The starting design was a helical minibinder of 79 residues, modeled with its first two helices resting against an FAD-dependent sensor of blue light from Leeuwenhoekiella aequorea.

Target sequence: MIYTLTYVSTAVNLFDNTEINSVLNAVKEQNKVLNISGFLVYKEGTYLQLLEGDKEVVSKLYEKIRSDERHKNVLTLQQSQVSQRVFDDYESGFLVPNNTNLIFDLNSYLKYLRLLEDKEVNQIITIVESIYSKM

Starting binder sequence: MSIDDVIIKRILAALPPADNAREIRIVIELMSRYIKRIEEMVESSDEEEDDEDVDFEVVKEALDDTFEEIIRVLREERQ

Modelled complex:
């Protein structure tokens, strides 16, 4: 069983593209070491992150995330256990800021995942899409 | 159903009405502020007698009031 958790938050300070790329790359490296898959996107002061992995590892990381001074207003959007990972790796650096070239096309990937017709996956995708489309 | 589940359900209902990035941040801030107040209300209860059954109706009513206030604020921001 894989633990999955999605949250949204607001940044304390608006980052320029260089600053946010540095943050996203550091998160990507840390999560790979922890065997955590998922994504982190930032756009116009909003963070959206999905974490997949061992429940104890993800829960411990989320406690640190909730206390991190670089953001505030952390809201849990879903948490559940799923039968298998949705994401193959942690694709951090999923950055959707103005004028950046570091864009992973999350929308296209989510559409691909819906084609799998997995009930557990579709519930998570619906939550992610409802937020990401408005960011 | 736990209090956490009720809170998550209300967050998920409150976010879709936002139309853009600015409104998403407003909703997140308001929900976070009101949820903190609700959590403080629950924590201030006497654990020995009053906390056997948190009054889910009080929590649900507070969350419904929060949703209505968020809709009102979004409407004002659009003028």
């Amino acid at each position: 069983m894989i633990y999955t958790l999605t949250y949204v938050s607001t940044a304390v300070n608006l980052f320029d593209n260089t600053e946010i790329n540095s943050v996203l790359n550091a998160v990507k490296e840390q999560n790979k070491v922890l065997n955590i898959s998922g994504f982190l996107v930032y756009k116009e002061g909003t963070y959206l992150q999905l974490l997949e992995g061992d429940k104890e590892v993800v829960s411990k990381l989320y406690e640190k995330i909730r206390s991190d001074e670089r953001h505030k207003n952390v809201l849990t959007l879903q948490q559940s256990q799923v039968s298998q990972r949705v994401f193959d790796d942690y694709e951090s650096g999923f950055l959707v800021p103005n004028n950046t070239n570091l864009i992973f096309d999350l929308n296209s990937y989510l559409k691909y995942l819906r084609l799998l017709e997995d009930k557990e996956v579709n519930q998570i995708i619906t939550i992610v899409e409802s937020i990401y489309s408005k960011m | 159903m736990s209090i956490d589940d009720v809170i998550i359900k209300r967050i998920l209902a409150a976010l879709p009405p936002a139309d853009n990035a600015r409104e998403i941040r407003i909703v997140i801030e308001l929900m976070s502020r009101y949820i903190k107040r609700i959590e403080e209300m629950v924590e201030s209860s006497d654990e020995e007698e009053d906390d056997e059954d948190v009054d889910f109706e009080v929590v649900k009513e507070a969350l419904d009031d929060t949703f209505e206030e968020i809709i009102r604020v979004l409407r004002e921001e659009r003028q």

All structures and binding effects here were computed, and none was checked by experiment.

From binder helix 1, Ile8, Ile11, Leu12 and Leu15 covered a largely hydrophobic target patch formed by strand residues Leu75, Thr76 and Leu77 and helical residues Ile127 and Ile131. The backbones of binder Pro16, Ala18 and Ala21, around the turn into helix 2, hydrogen-bonded to target Lys134, and binder Ile24 leaned against that lysine. Further along helix 2, Arg25 hydrogen-bonded to the backbone of target Glu44, Ile28 sat among target Val8, Thr10, Asn73 and Leu75, and Ser32 hydrogen-bonded to target Asn73.

The first design combined I24W, R25K and E29K and was a far poorer predicted binder. It could not be placed reliably on the target, so its contacts were unknown. Tryptophan may have been too bulky beside target Lys134, or lysine a weak substitute for arginine near target Glu44, but the three helix 2 replacements could not be separated.

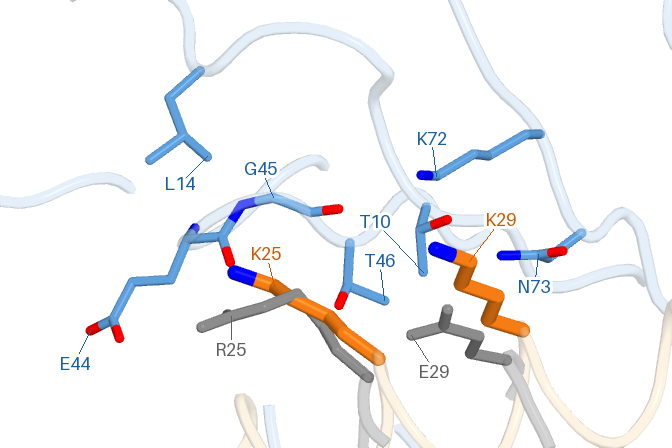
R25K and E29K are overlaid on the earlier pose near target Thr10, Glu44 and Asn73, with old side chains gray, new ones orange and target residues blue. Each close-up shows one of several predicted models, with close polar atoms joined by dashes; the description keeps to bonds found in a majority of the models.

I11V, L12Y and I24V together were computed to be strongly unfavorable, and no dependable binding arrangement emerged. The valines shortened side chains that had met target Leu75 and Lys134, while tyrosine put a large ring where leucine had fitted against target Leu77 and Ile127. Either gaps or crowding could have been responsible.

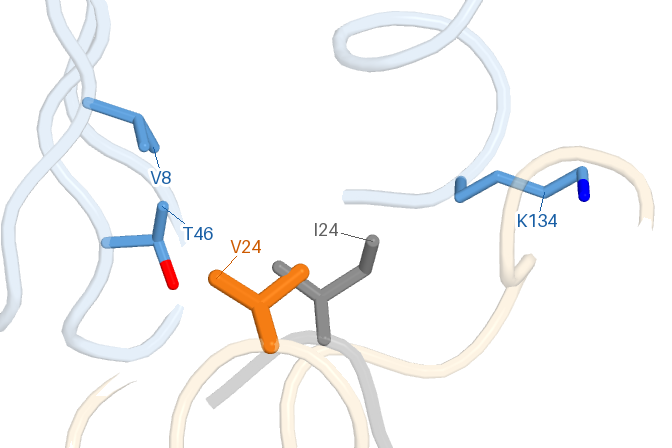
I24V is superimposed on the earlier pose beside target Val8, Thr46 and Lys134.

With I8V, L15Y and E29P, the design was a much poorer predicted binder, and its position on the target was uncertain. Proline lacks the backbone NH that a helix needs and may have distorted helix 2. The other replacements altered side chains that had covered target Thr76, Leu77 and Ile131.

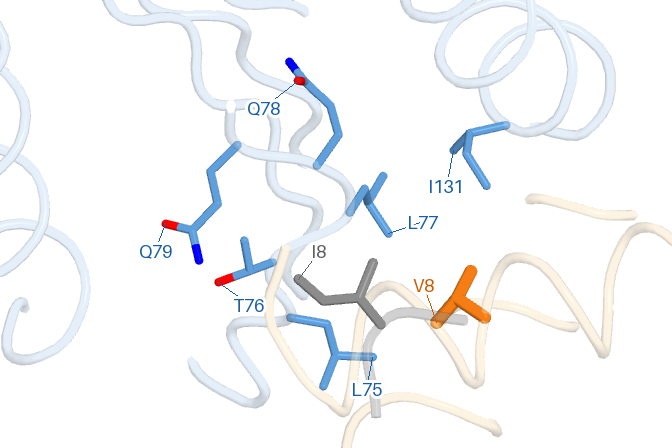
I8V is laid over the earlier pose near target Thr76, Leu77 and Gln78.

The combination of I8Q, P16A and E68R was computed to be favorable. Binder Gln8 kept the contacts with target Thr76 and Leu77, Ala16 kept the backbone hydrogen bond to target Lys134, and Arg68 in helix 3 had no lasting target contact. The backbone of binder Leu15 gained a bond to Lys134, perhaps because removing proline let the end of helix 1 adjust, although no replacement was tested alone. This became the working design.

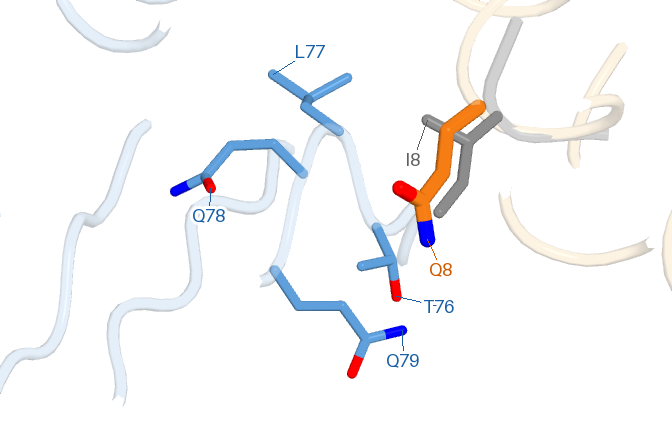
I8Q is shown beside target Thr76, Leu77, Gln78 and Gln79.

A18D alone gave a far poorer predicted binder. The loop alanine had bonded to target Lys134 through its backbone, and with aspartate the complex could not be modeled with confidence. An acid near a lysine can look attractive, but here it may have changed the loop shape that positioned the backbone.

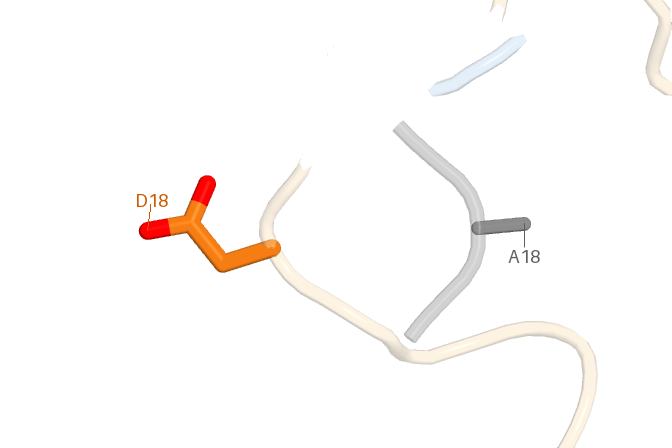
A18D is overlaid on the earlier pose, with no target residue near enough to draw.

The replacement R25P was computed to be highly unfavorable. Proline touched target Thr10 but lost arginine's hydrogen bond to target Glu44 and its contact with Gly45. Binder Gln8 and Ile28 also parted from target Thr76 and Thr10, respectively, suggesting that a proline within helix 2 disturbed the wider fit.

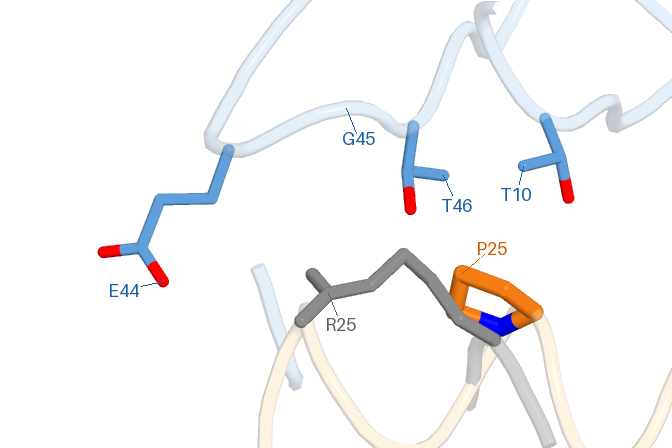
R25P appears with target Thr10, Glu44, Gly45 and Thr46.

A design carrying D4S, A16S and I24Y was a much poorer predicted binder. Binder Ser4 stayed peripheral and Ser16 kept its backbone bond, while Tyr24 reached beyond target Lys134 to Thr46, Ile131 and Met135. However, binder Leu15 and Ala21 lost their backbone bonds to Lys134, and Ala21 left target Met135. The ring may have gained its contacts by wedging the turn away from the target.

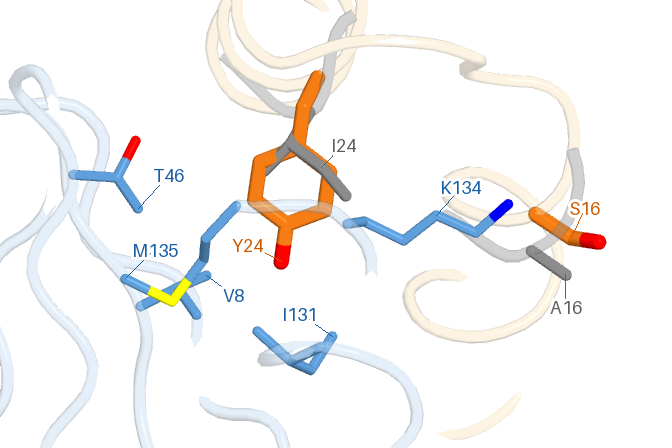
I24Y and A16S are shown among target Thr46, Ile131, Lys134 and Met135.

L15E, N20E and I28M were computed to be very unfavorable as a set, leaving no trustworthy pose. Binder Leu15 had lain against target Ile131, where burying a charge would probably be costly. Effects from the marginal loop position 20, or from position 28 over the target strands, could not be excluded.

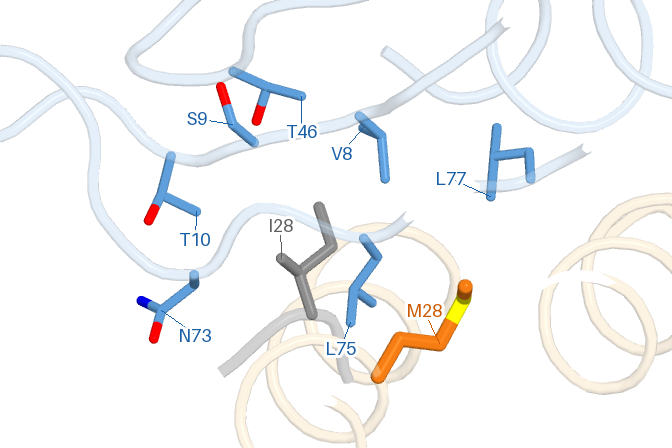
I28M is superimposed on the earlier pose near target Val8, Thr10, Asn73 and Leu75.

Introducing I11T, R25E and E29D made a poorer predicted binder. Binder Thr11 still met target Leu75, Asp29 hydrogen-bonded to target Asn73, and Gln8 shifted from target Thr76 to Gln78 and Gln79. Binder Glu25 touched target Thr10 but lost the bond to the Glu44 backbone. That was a plausible cost, since a carboxylate cannot donate a hydrogen bond to a carbonyl as arginine can.

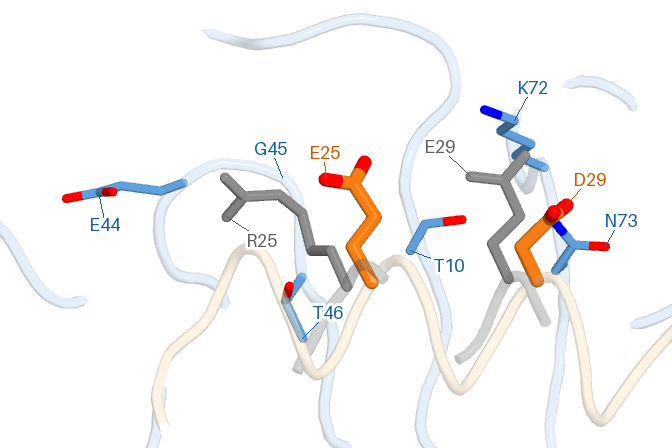
R25E and E29D are drawn with target Thr10, Glu44, Gly45 and Asn73.

D4E, N20L and E39M together were computed to be strongly unfavorable, with no reliable placement of the binder. The original residues had only grazed target Gln79, Lys134 and Arg66, respectively, so the contacts did not explain the result.

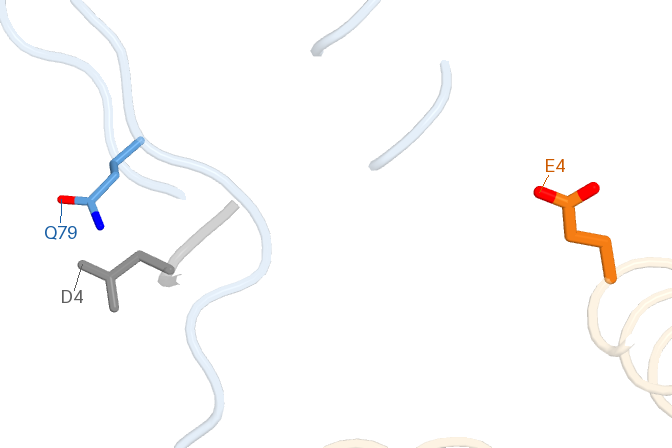
D4E is laid over the earlier pose next to target Gln79.

The design with Q8V, A16E and R25N was a poorer predicted binder. Binder Val8 held target Leu77 but not Thr76, and Glu16 retained its backbone bond. Binder Asn25 preserved the bond to target Glu44 and added others to Thr10 and Thr46. Meanwhile, binder Ala21 traded its backbone bond with target Lys134 for one with Thr46, and binder Ile28 left Thr10. The shorter asparagine may have made its bonds at the price of shifting helix 2.

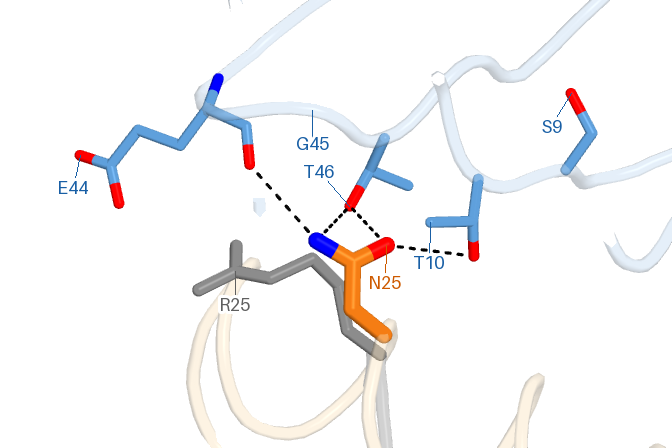
R25N is shown with target Thr10, Glu44 and Thr46.

L12I, R25K and S32V were computed to be unfavorable in combination. Binder Ile12 kept leucine's partners, Lys25 still bonded to target Glu44 while touching Thr10 in place of Gly45, and Val32 met target Leu75 as well as Asn73. Binder Gln8 moved from target Thr76 to Gln78. These modest changes offered no clear cause, though keeping the Glu44 bond was evidently not enough.

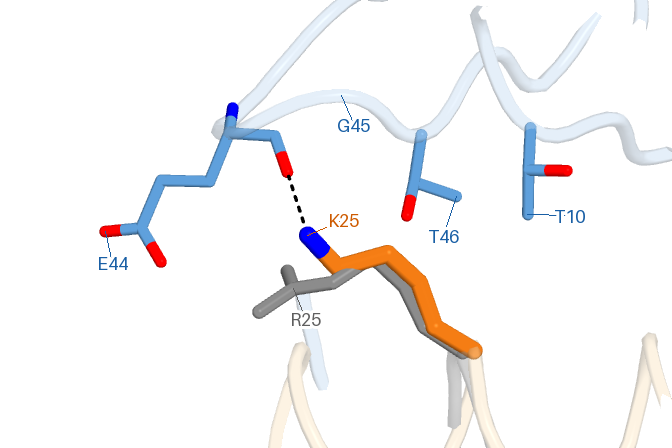
R25K appears beside target Thr10, Glu44, Gly45 and Thr46.

A21G on its own produced a better predicted binder. Glycine, at the start of helix 2, gave up alanine's contact with target Met135 but kept the main-chain hydrogen bond with target Lys134, and binder Arg25 gained a bond to target Thr46. Removing the methyl group may have let the helix settle more comfortably. The replacement was carried into the working design.

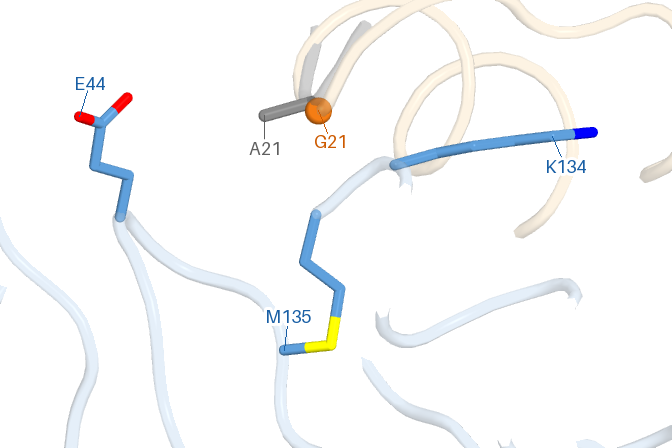
A21G is drawn with target Glu44, Lys134 and Met135.

Adding L12V, I28M and F56M was computed to be favorable. Binder Val12 still reached target Leu77 and Ile127, and position 56 in helix 3 remained without a steady target partner. Binder Met28 kept target Val8, Thr10 and Leu75 and exchanged Asn73 for Ser9, while binder Glu29 gained a hydrogen bond to Asn73. Binder Gln8 lost touch with target Leu77, as did Arg25 with target Thr10 and Gly45. Flexible methionine may have suited the strand surface, in which case its earlier poor showing reflected the accompanying glutamates, but its effect was never isolated. All three replacements joined the working design.

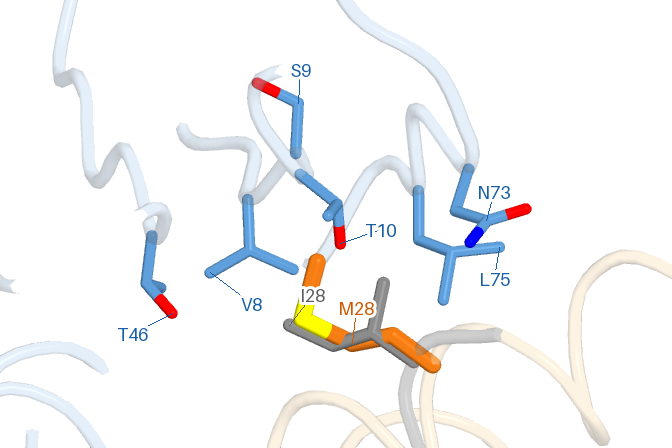
I28M is shown against target Val8, Ser9, Thr10, Asn73 and Leu75.

M31A yielded a poorer predicted binder. Both methionine and alanine at this helix 2 position only brushed target Leu75, and binder Gln8 actually gained contacts with target Leu77, Gln78 and Gln79. The interface did not account for the outcome, although methionine may have supported the binder's own fold.

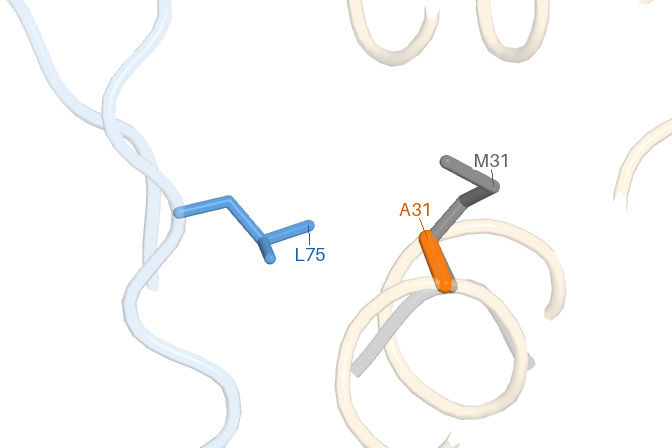
M31A appears next to target Leu75.

Together, Q8N, G21F and S32P were computed to be highly unfavorable. Binder Asn8 stayed on target Thr76, and Phe21 kept its backbone bond while spreading over target Lys43, Glu44, Thr46 and Met135. Binder Pro32 added contact with target Leu75 but lost serine's hydrogen bond to Asn73. Binder Arg25 swapped its bonds to the target's Glu44 backbone and Thr46 for a salt bridge with Glu44, and binder Met28 slid from target Thr10 to Thr46. The ring, the proline or both probably displaced helix 2.

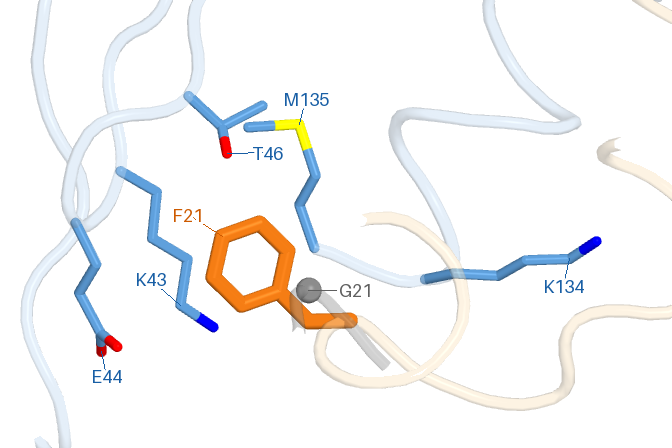
G21F is shown among target Lys43, Glu44, Thr46, Lys134 and Met135.

The best design overall was therefore the working design carrying I8Q, L12V, P16A, A21G, I28M, F56M and E68R. It was a far better predicted binder than the starting design, and its interface was modeled with confidence.

Final binder sequence: MSIDDVIQKRIVAALAPADNGREIRIVMELMSRYIKRIEEMVESSDEEEDDEDVDMEVVKEALDDTFREIIRVLREERQ

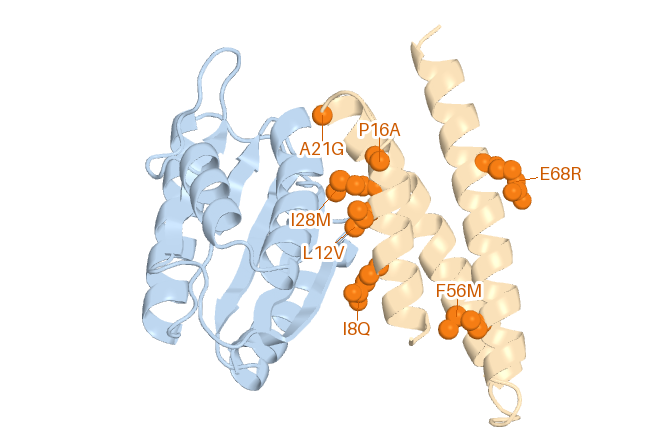
The whole final complex is shown with the target pale blue, the binder pale orange and the side chains that differ from the start as orange spheres.

For this target, the predictions favored aliphatic side chains at binder positions 11, 12 and 15, covering target Leu75, Leu77, Ile127 and Ile131, with glutamine accepted at position 8 on the edge. They also favored a compact turn whose backbone, at binder Leu15, Ala16, Ala18 and Gly21, hydrogen-bonded to target Lys134, with binder Ile24 alongside. On helix 2, the preferred set was a long hydrogen-bond donor, Arg25, for the target's Glu44 backbone and Thr46; a flexible hydrophobic residue, Met28, over the strands; polar Glu29 and Ser32 for target Asn73; and methionine retained at 31.

Single replacements argued against aspartate at binder position 18, proline at 25 and alanine at 31. Combined replacements argued, less directly, against aromatic rings at 12, 15, 21 and 24, a charge at 15, other substitutes for Arg25, and proline at 29 or 32. Extra contacts did not improve predicted binding when the backbone bonds to target Lys134 or Glu44 were lost along the way.